Client: What is the target, and where does the binder sit?

Consultant: It is a Roadblock/LAMTOR2 domain-containing protein from Archaeoglobales. The site spans a strand, an acidic loop leading into it, and neighbouring helices with both hydrophobic and charged side chains.

Client: Here is the target sequence: MLSRIYQILSILDDPSLIFIGVFRIDGDPILVRCKDKIILLKIVDWLDGHIKASLDMIVAEELGEIGTKFKDLFVRLVPLSKTLVLVMIANEEMSLYKFEMDISSLRSALS

And here is the starting binder, a nanobody: QVQLVESGGGLVQAGGSLRLSCAASGFTGDPIRSGWYRQAPGKEREFVAAITTIKGSTYYADSVKGRFTISRDNAKNTVYLQMNSLKPEDTAVYYCAVLALPDSDTVEAEMYWGQGTQVTVSS

Predicted complex (target, then binder):
Amino acid sequence: MLSRIYQILSILDDPSLIFIGVFRIDGDPILVRCKDKIILLKIVDWLDGHIKASLDMIVAEELGEIGTKFKDLFVRLVPLSKTLVLVMIANEEMSLYKFEMDISSLRSALS
Amino acid sequence: QVQLVESGGGLVQAGGSLRLSCAASGFTGDPIRSGWYRQAPGKEREFVAAITTIKGSTYYADSVKGRFTISRDNAKNTVYLQMNSLKPEDTAVYYCAVLALPDSDTVEAEMYWGQGTQVTVSS
Repeated sequence: MLSRIYQILSILDDPSLIFIGVFRIDGDPILVRCKDKIILLKIVDWLDGHIKASLDMIVAEELGEIGTKFKDLFVRLVPLSKTLVLVMIANEEMSLYKFEMDISSLRSALS
Repeated sequence: QVQLVESGGGLVQAGGSLRLSCAASGFTGDPIRSGWYRQAPGKEREFVAAITTIKGSTYYADSVKGRFTISRDNAKNTVYLQMNSLKPEDTAVYYCAVLALPDSDTVEAEMYWGQGTQVTVSS
């Protein structure tokens, strides 16, 4: 499991992303990447307060994704499978949508 | 070598209390988030509580809100779970988990897990 999660982050390694992480669908972080430690701490604190409600909605409504904004940062939550969700955060909204082919491939491989 | 060691588990009657501790040793990264999880026999591991490092914000599973309290002692690098008004359905192995960075210039934080401590609540 963990080596597959490292592979997911490796595929999505891009400097336009401030934060990228793989969480369990119940809200557990598994592995996260953020170059700025102060920003990382603030993001994790915010996610713990909001991510569970968003993930519950994804599961209940069978949503393909959720997008939101945290201050001046854009946040995208993307289910990869029944148990895993991808969290991406960037300064520019379009940066979150550069990986559609990669996400589609990951969903197929993880289903 | 990073180790998380849980203690404080045991057998207690319904309505009773226990306090779990999680001591970290060999830790080289900054803790970001500390939490408790539990796994009952035949069930998947589930989230119980978490506390964040900067603000000390706390989060709880609905099944434990009002009964359990998570806290952290930064000086001792120890996370606690105060469990009050215990019920038989709280019977599980309780795991400490910490999201932390390796030292220095690393950019990836990983979840570290303890070995678990058994909590058994009898009627």

How should I read your answers?

Consultant: The structures are predicted, and every binding outcome is computed from them rather than measured. Numbering runs sequentially along each chain, without an antibody scheme. Each design is made from, and compared with, the best so far, called the template.

Client: Say whether K to R at position 55 raises binding.

Consultant: It doesn't; predicted binding is flat. In CDR2, lysine and arginine both lie against target D45 and form a salt bridge with it, so one positive side chain seems to stand in for the other. The template stays.

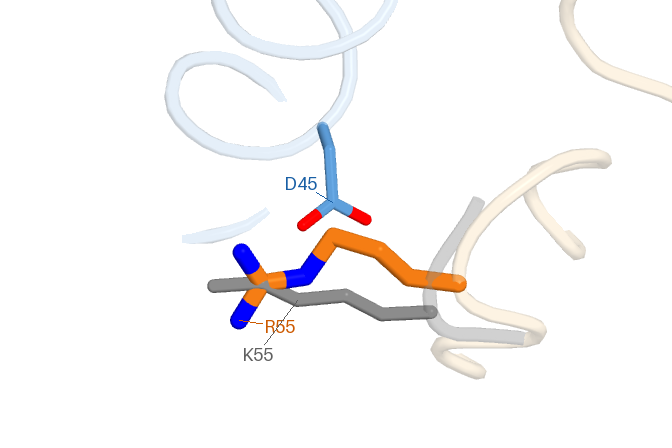
K to R at position 55 beside target D45, with the old side chain gray, the new one orange and target residues blue. In every panel, a dashed line is a polar contact in that particular model; the text goes by what most predictions agree on, which may be fewer bonds.

Client: What happens to binding with L to E at position 101 and V to Y at position 107?

Consultant: It likely stays put. In CDR3, position 101 trades packing against target K37 and L40 for a salt bridge with K37. Binder Y107 keeps the backbone hydrogen bond to target C34 and contact with K35, but loses target R33. Gains and losses may cancel, and neither edit is kept.

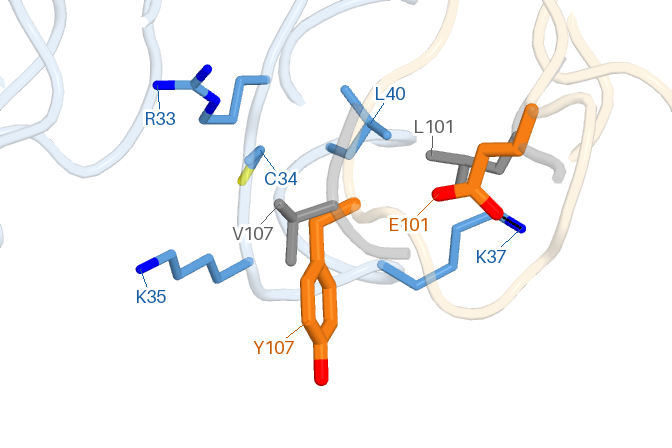
L to E at position 101 and V to Y at position 107, with target R33, C34, K35, K37 and L40.

Client: Would R to T at position 33 make it bind better or worse than the template?

Consultant: Far worse, by prediction. Binder R33, in CDR1, lies across target P29 and V44 and forms a salt bridge with D48. Threonine lacks both the reach and the charge, a plausible cause, though this design cannot be placed reliably on the target.

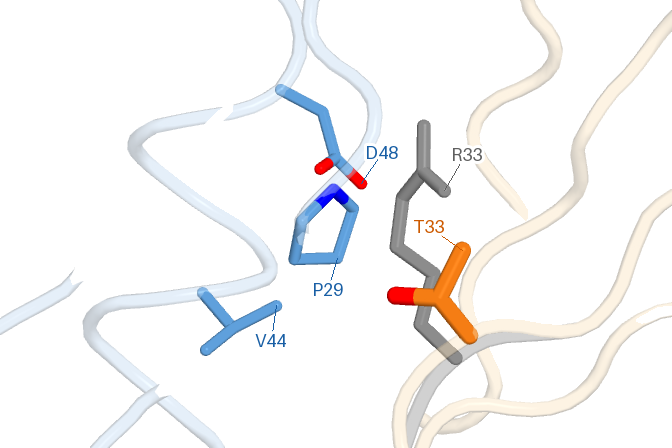
R to T at position 33, with target P29, V44 and D48.

Client: Does M to S at position 111 give better affinity than the template has?

Consultant: Yes, better predicted affinity. The CDR3 methionine rests on target P29, whereas serine hydrogen-bonds to D28 and settles against I30, pairing with it backbone to backbone. A small polar residue probably lets the strands draw together. In the framework, binder Y37 loses its hydrogen bond to target D28 but reaches D26, which also gains a salt bridge with binder R45. This becomes the template.

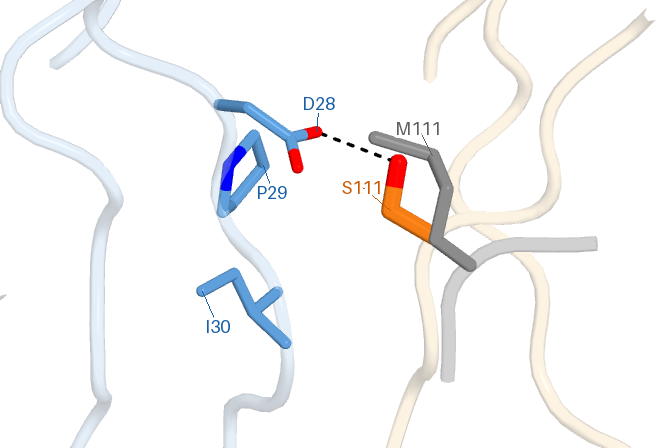
M to S at position 111, with target D28, P29 and I30.

Client: Say whether D to W at position 30 with T to D at position 52 raises binding.

Consultant: It doesn't; it lowers predicted binding sharply. In CDR1, D30's salt bridge with target K37 gives way to a tryptophan with no stable partner. In CDR2, T52's hydrogen bond to target D45 gives way to a negative charge beside that acid, and binder S57 loses its bond to it too. Repulsion is a likely contributor, but the edits aren't separated.

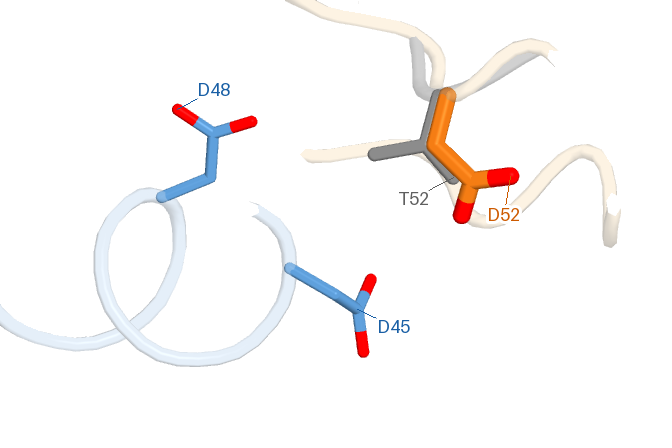
T to D at position 52, with target D45 and D48.

Client: What happens to binding with A to L at position 50 and L to A at position 101?

Consultant: It likely goes down. Leucine at CDR2 position 50 leans on target D48, which alanine only grazes, while shortening position 101 removes its contact with target K37. Binder E110 and S111 also lose packing against the target strand. Either edit could be responsible.

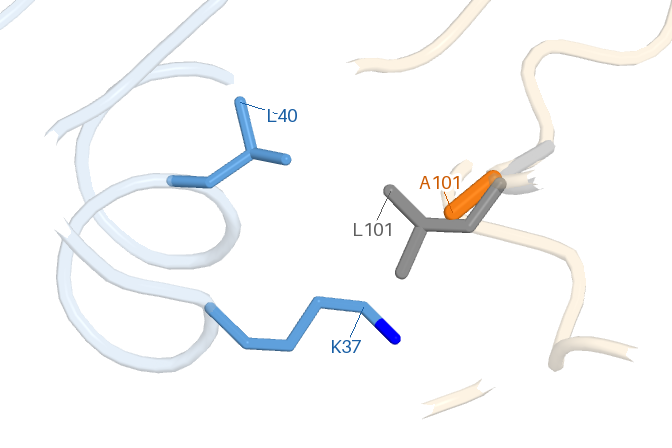
L to A at position 101, with target K37 and L40.

Client: Would the design with Y to L at position 59 and L to M at position 99 bind better or worse?

Consultant: Far worse than the template, as modelled. Binder Y59, in CDR2, hydrogen-bonds to the side chain and backbone of target D45 and covers D48 and G49. Leucine, lacking a hydroxyl, retains only D48. In CDR3, M99 keeps leucine's contacts with target P29 and V32 but loses V44. Hydrogen bonds from binder S57 and S111 also go. Both edits may loosen the hold on the helix.

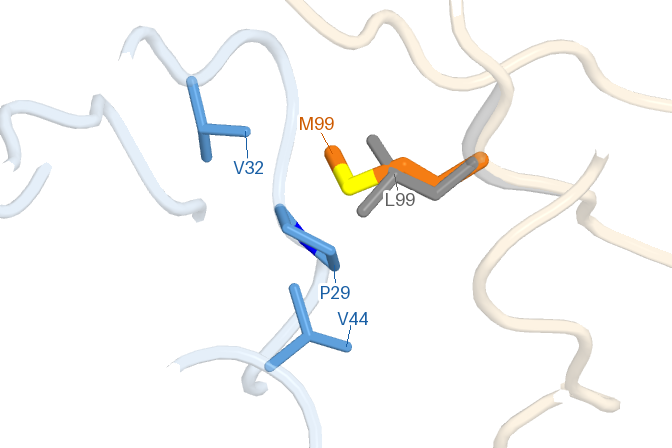
L to M at position 99, with target P29, V32 and V44.

Client: Do E to I at position 108 and E to R at position 110 give better affinity?

Consultant: Yes, better computed affinity. In CDR3, position 108 gives up its salt bridge with target R33, but isoleucine still touches that residue and Y6, and adds L31. Position 110 stays against target L31 while losing L2 and a hydrogen bond to Y6. Hydrophobic packing may suit this patch, or shedding negative charge may help near an acidic site. Both edits enter the template.

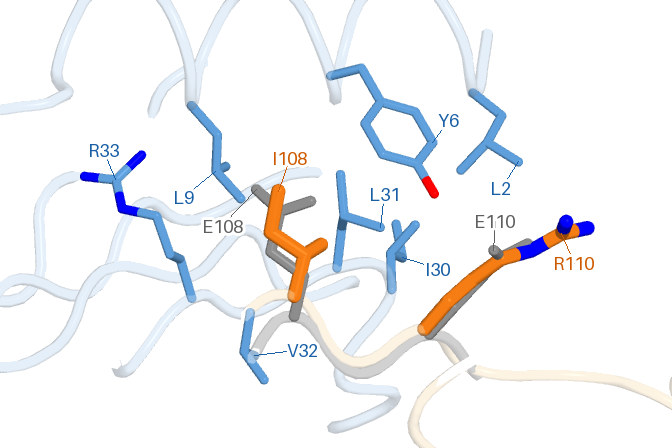
E to I at position 108 and E to R at position 110, with target residues including L2, Y6, L31 and R33.

Client: Say whether V to I at position 107 raises binding.

Consultant: It doesn't; it is predicted to lower it. Both residues touch target R33 and K35 and make the backbone hydrogen bond with C34, so the contacts don't explain the drop. The template keeps valine.

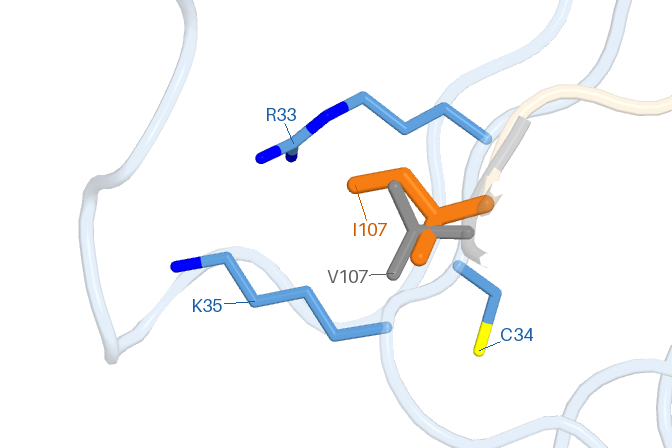
V to I at position 107, with target R33, C34 and K35.

Client: What happens to binding with I to Y at position 54 and V to T at position 107?

Consultant: It likely goes up. In CDR2, tyrosine covers target L41, K42 and D45, as isoleucine does, while binder T52 gains contact with target D48 and binder T53 with target L41. Binder T107 keeps target C34 and K35 but leaves R33. The broad ring may seat CDR2 more snugly, and threonine offers a polar group at valine's size, but neither earns the credit alone. Both join the template.

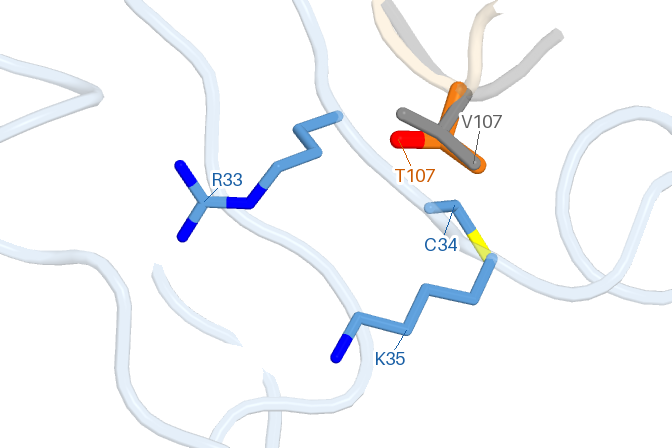
V to T at position 107, with target R33, C34 and K35.

Client: Would K to R at position 55 with D to N at position 103 bind better or worse?

Consultant: Neither; the prediction is about the same. In this template binder K55 has no lasting contact, and arginine restores the salt bridge with target D45. CDR3 position 103 has no settled partner either way. The bridge seems to add little, perhaps because water competes for those charges. Neither edit is kept.

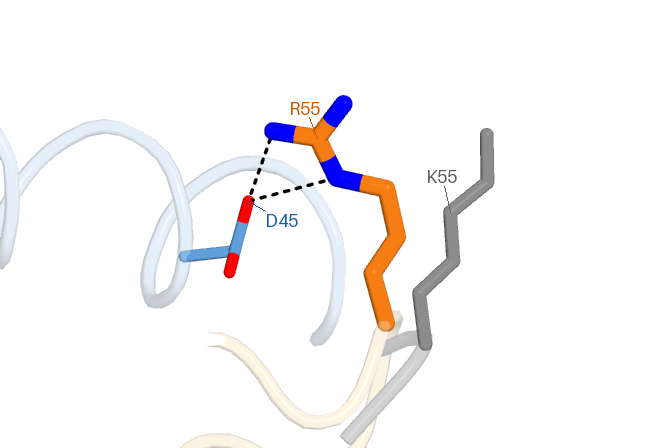
K to R at position 55, with target D45.

Client: Do T to E at position 53 and S to L at position 111 give better affinity?

Consultant: No, poorer predicted affinity. CDR2 position 53 touches target L41 either way. Binder L111 keeps the backbone pairing and packing with target I30 but loses serine's hydrogen bond to D28, and binder W113 loses its own as well. Binder Y37 and R45 form new bonds to target D28, apparently without compensating. Disturbing this polar cluster may be the cost, though the added acid could also matter.

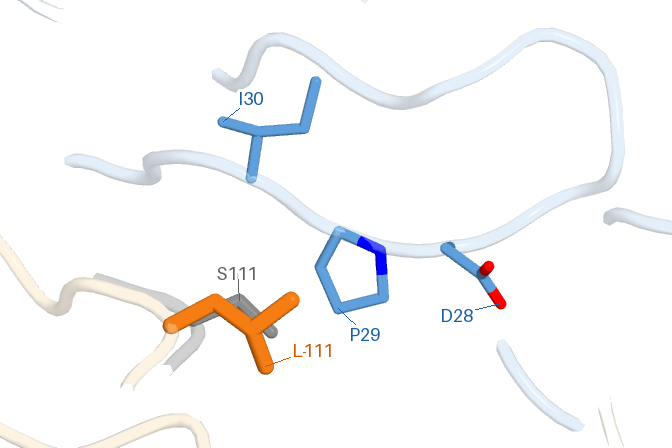
S to L at position 111, with target D28, P29 and I30.

Client: Say whether K to R at position 55 alone raises binding on the present template.

Consultant: It doesn't; computed binding is flat. Here neither side chain holds a steady contact. With or without a salt bridge, the choice between these residues appears unimportant, and lysine stays.

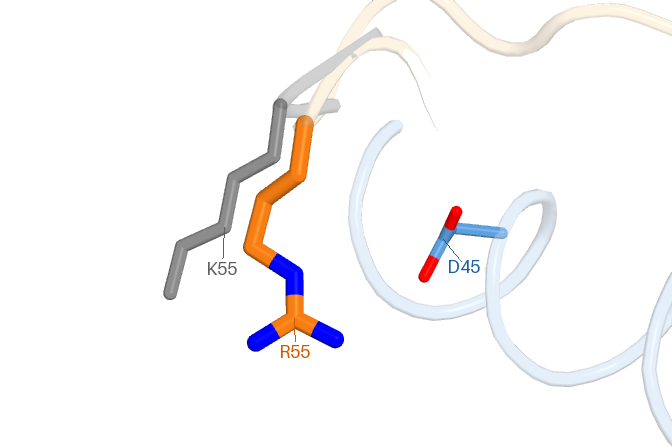
K to R at position 55, shown with target D45.

Client: What happens to binding with Y to K at position 54 and Y to K at position 59?

Consultant: It likely falls steeply. The template's tyrosines cover the target helix from L41 to G49, with binder Y59 hydrogen-bonding to target D45. The lysine design has no dependable placement, so its contacts are unknown. Positive charge seems a poor replacement for the pair of rings, even near acids.

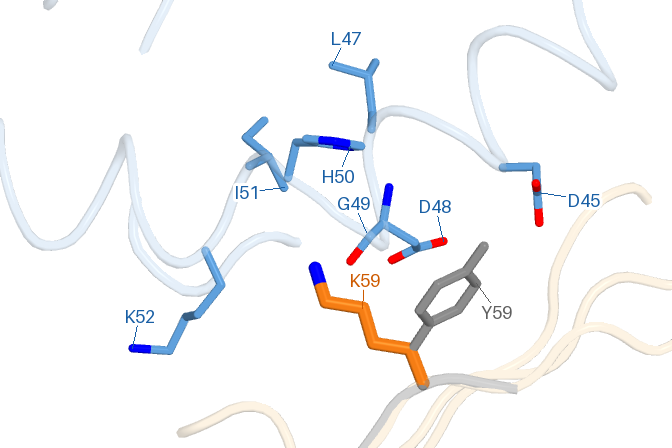
Y to K at position 59, laid onto the template's pose, with target residues including D45, D48 and G49.

Client: Would A to R at position 50 with S to Y at position 57 bind better or worse?

Consultant: Far worse than the template, by prediction. Binder R50 gains a salt bridge with target D48 and a hydrogen bond to its backbone, where alanine hardly reaches. But binder Y57 merely rests against target D45, losing serine's hydrogen bond, and binder Y59 loses its bond to that residue's backbone. The extra bulk in CDR2 may disrupt more than the new bridge repays.

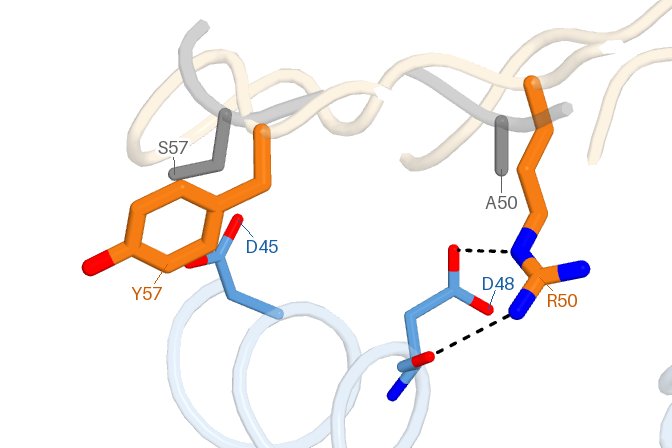
A to R at position 50 and S to Y at position 57, with target D45 and D48.

Client: Does L to W at position 99 give better affinity?

Consultant: No, much poorer expected affinity. Tryptophan meets the same target residues as leucine: P29, V32 and V44. Elsewhere, binder Y37 loses target D26 and its bond to the D28 backbone, and binder T53 leaves target L41. The large ring probably wedges the surfaces apart.

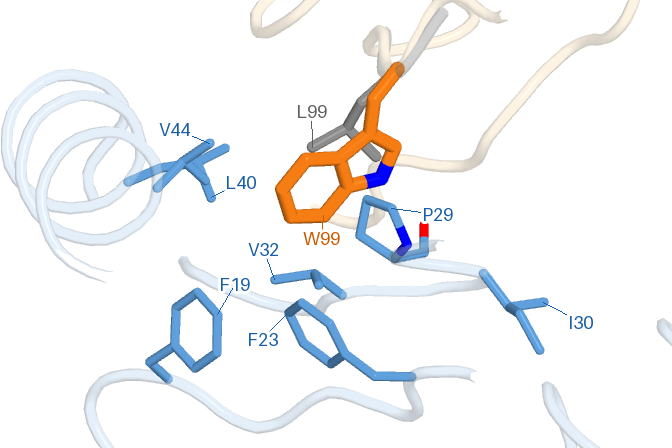
L to W at position 99, with target residues including P29, V32 and V44.

Client: Which design comes out best overall?

Consultant: The one carrying I to Y at position 54, V to T at position 107, E to I at position 108, E to R at position 110 and M to S at position 111. It is predicted to bind far better than the start, with a confidently modelled interface.

Its sequence is: QVQLVESGGGLVQAGGSLRLSCAASGFTGDPIRSGWYRQAPGKEREFVAAITTYKGSTYYADSVKGRFTISRDNAKNTVYLQMNSLKPEDTAVYYCAVLALPDSDTTIARSYWGQGTQVTVSS

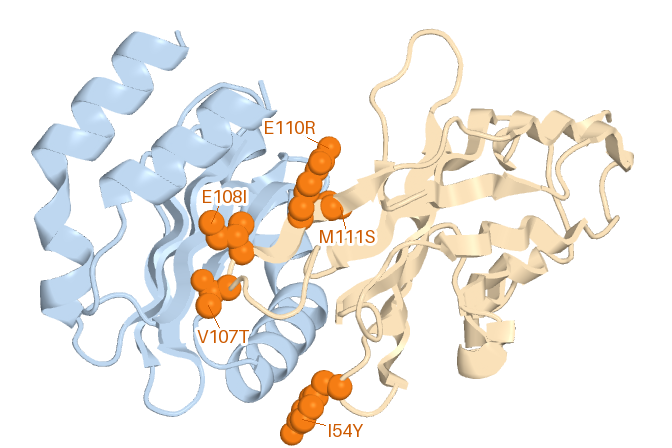
The whole final complex, with the target pale blue, the binder pale orange and side chains that differ from the start as orange spheres.

Client: So what does this target want from a binder?

Consultant: Along the target strand, the predictions favor CDR3 backbone pairing from binder positions 107, 109 and 111 to target C34, V32 and I30. They favor small, polar serine at 111, which meets the acidic loop alongside framework Y37, R45 and W113. Hydrophobic I108 with R110 is favored as a pair in the binder, as is compact T107 with aromatic Y54.

Against the helix, they favor long, positive binder R33 reaching target D48, and medium-sized hydrophobic L99, which shares target V44 with binder I32. The hydroxyl-bearing binder residues T52, S57 and Y59 surround target D45, and every design replacing one fares far worse, though always alongside another edit.

They argue against threonine at binder position 33, tryptophan at 99 and isoleucine at 107. Paired edits also warn against an acid at 52, bulk at 50, 57 or 111, and lysines in place of the CDR2 tyrosines. In these predictions, close fit and intact hydrogen bonds appear to matter more than an extra salt bridge.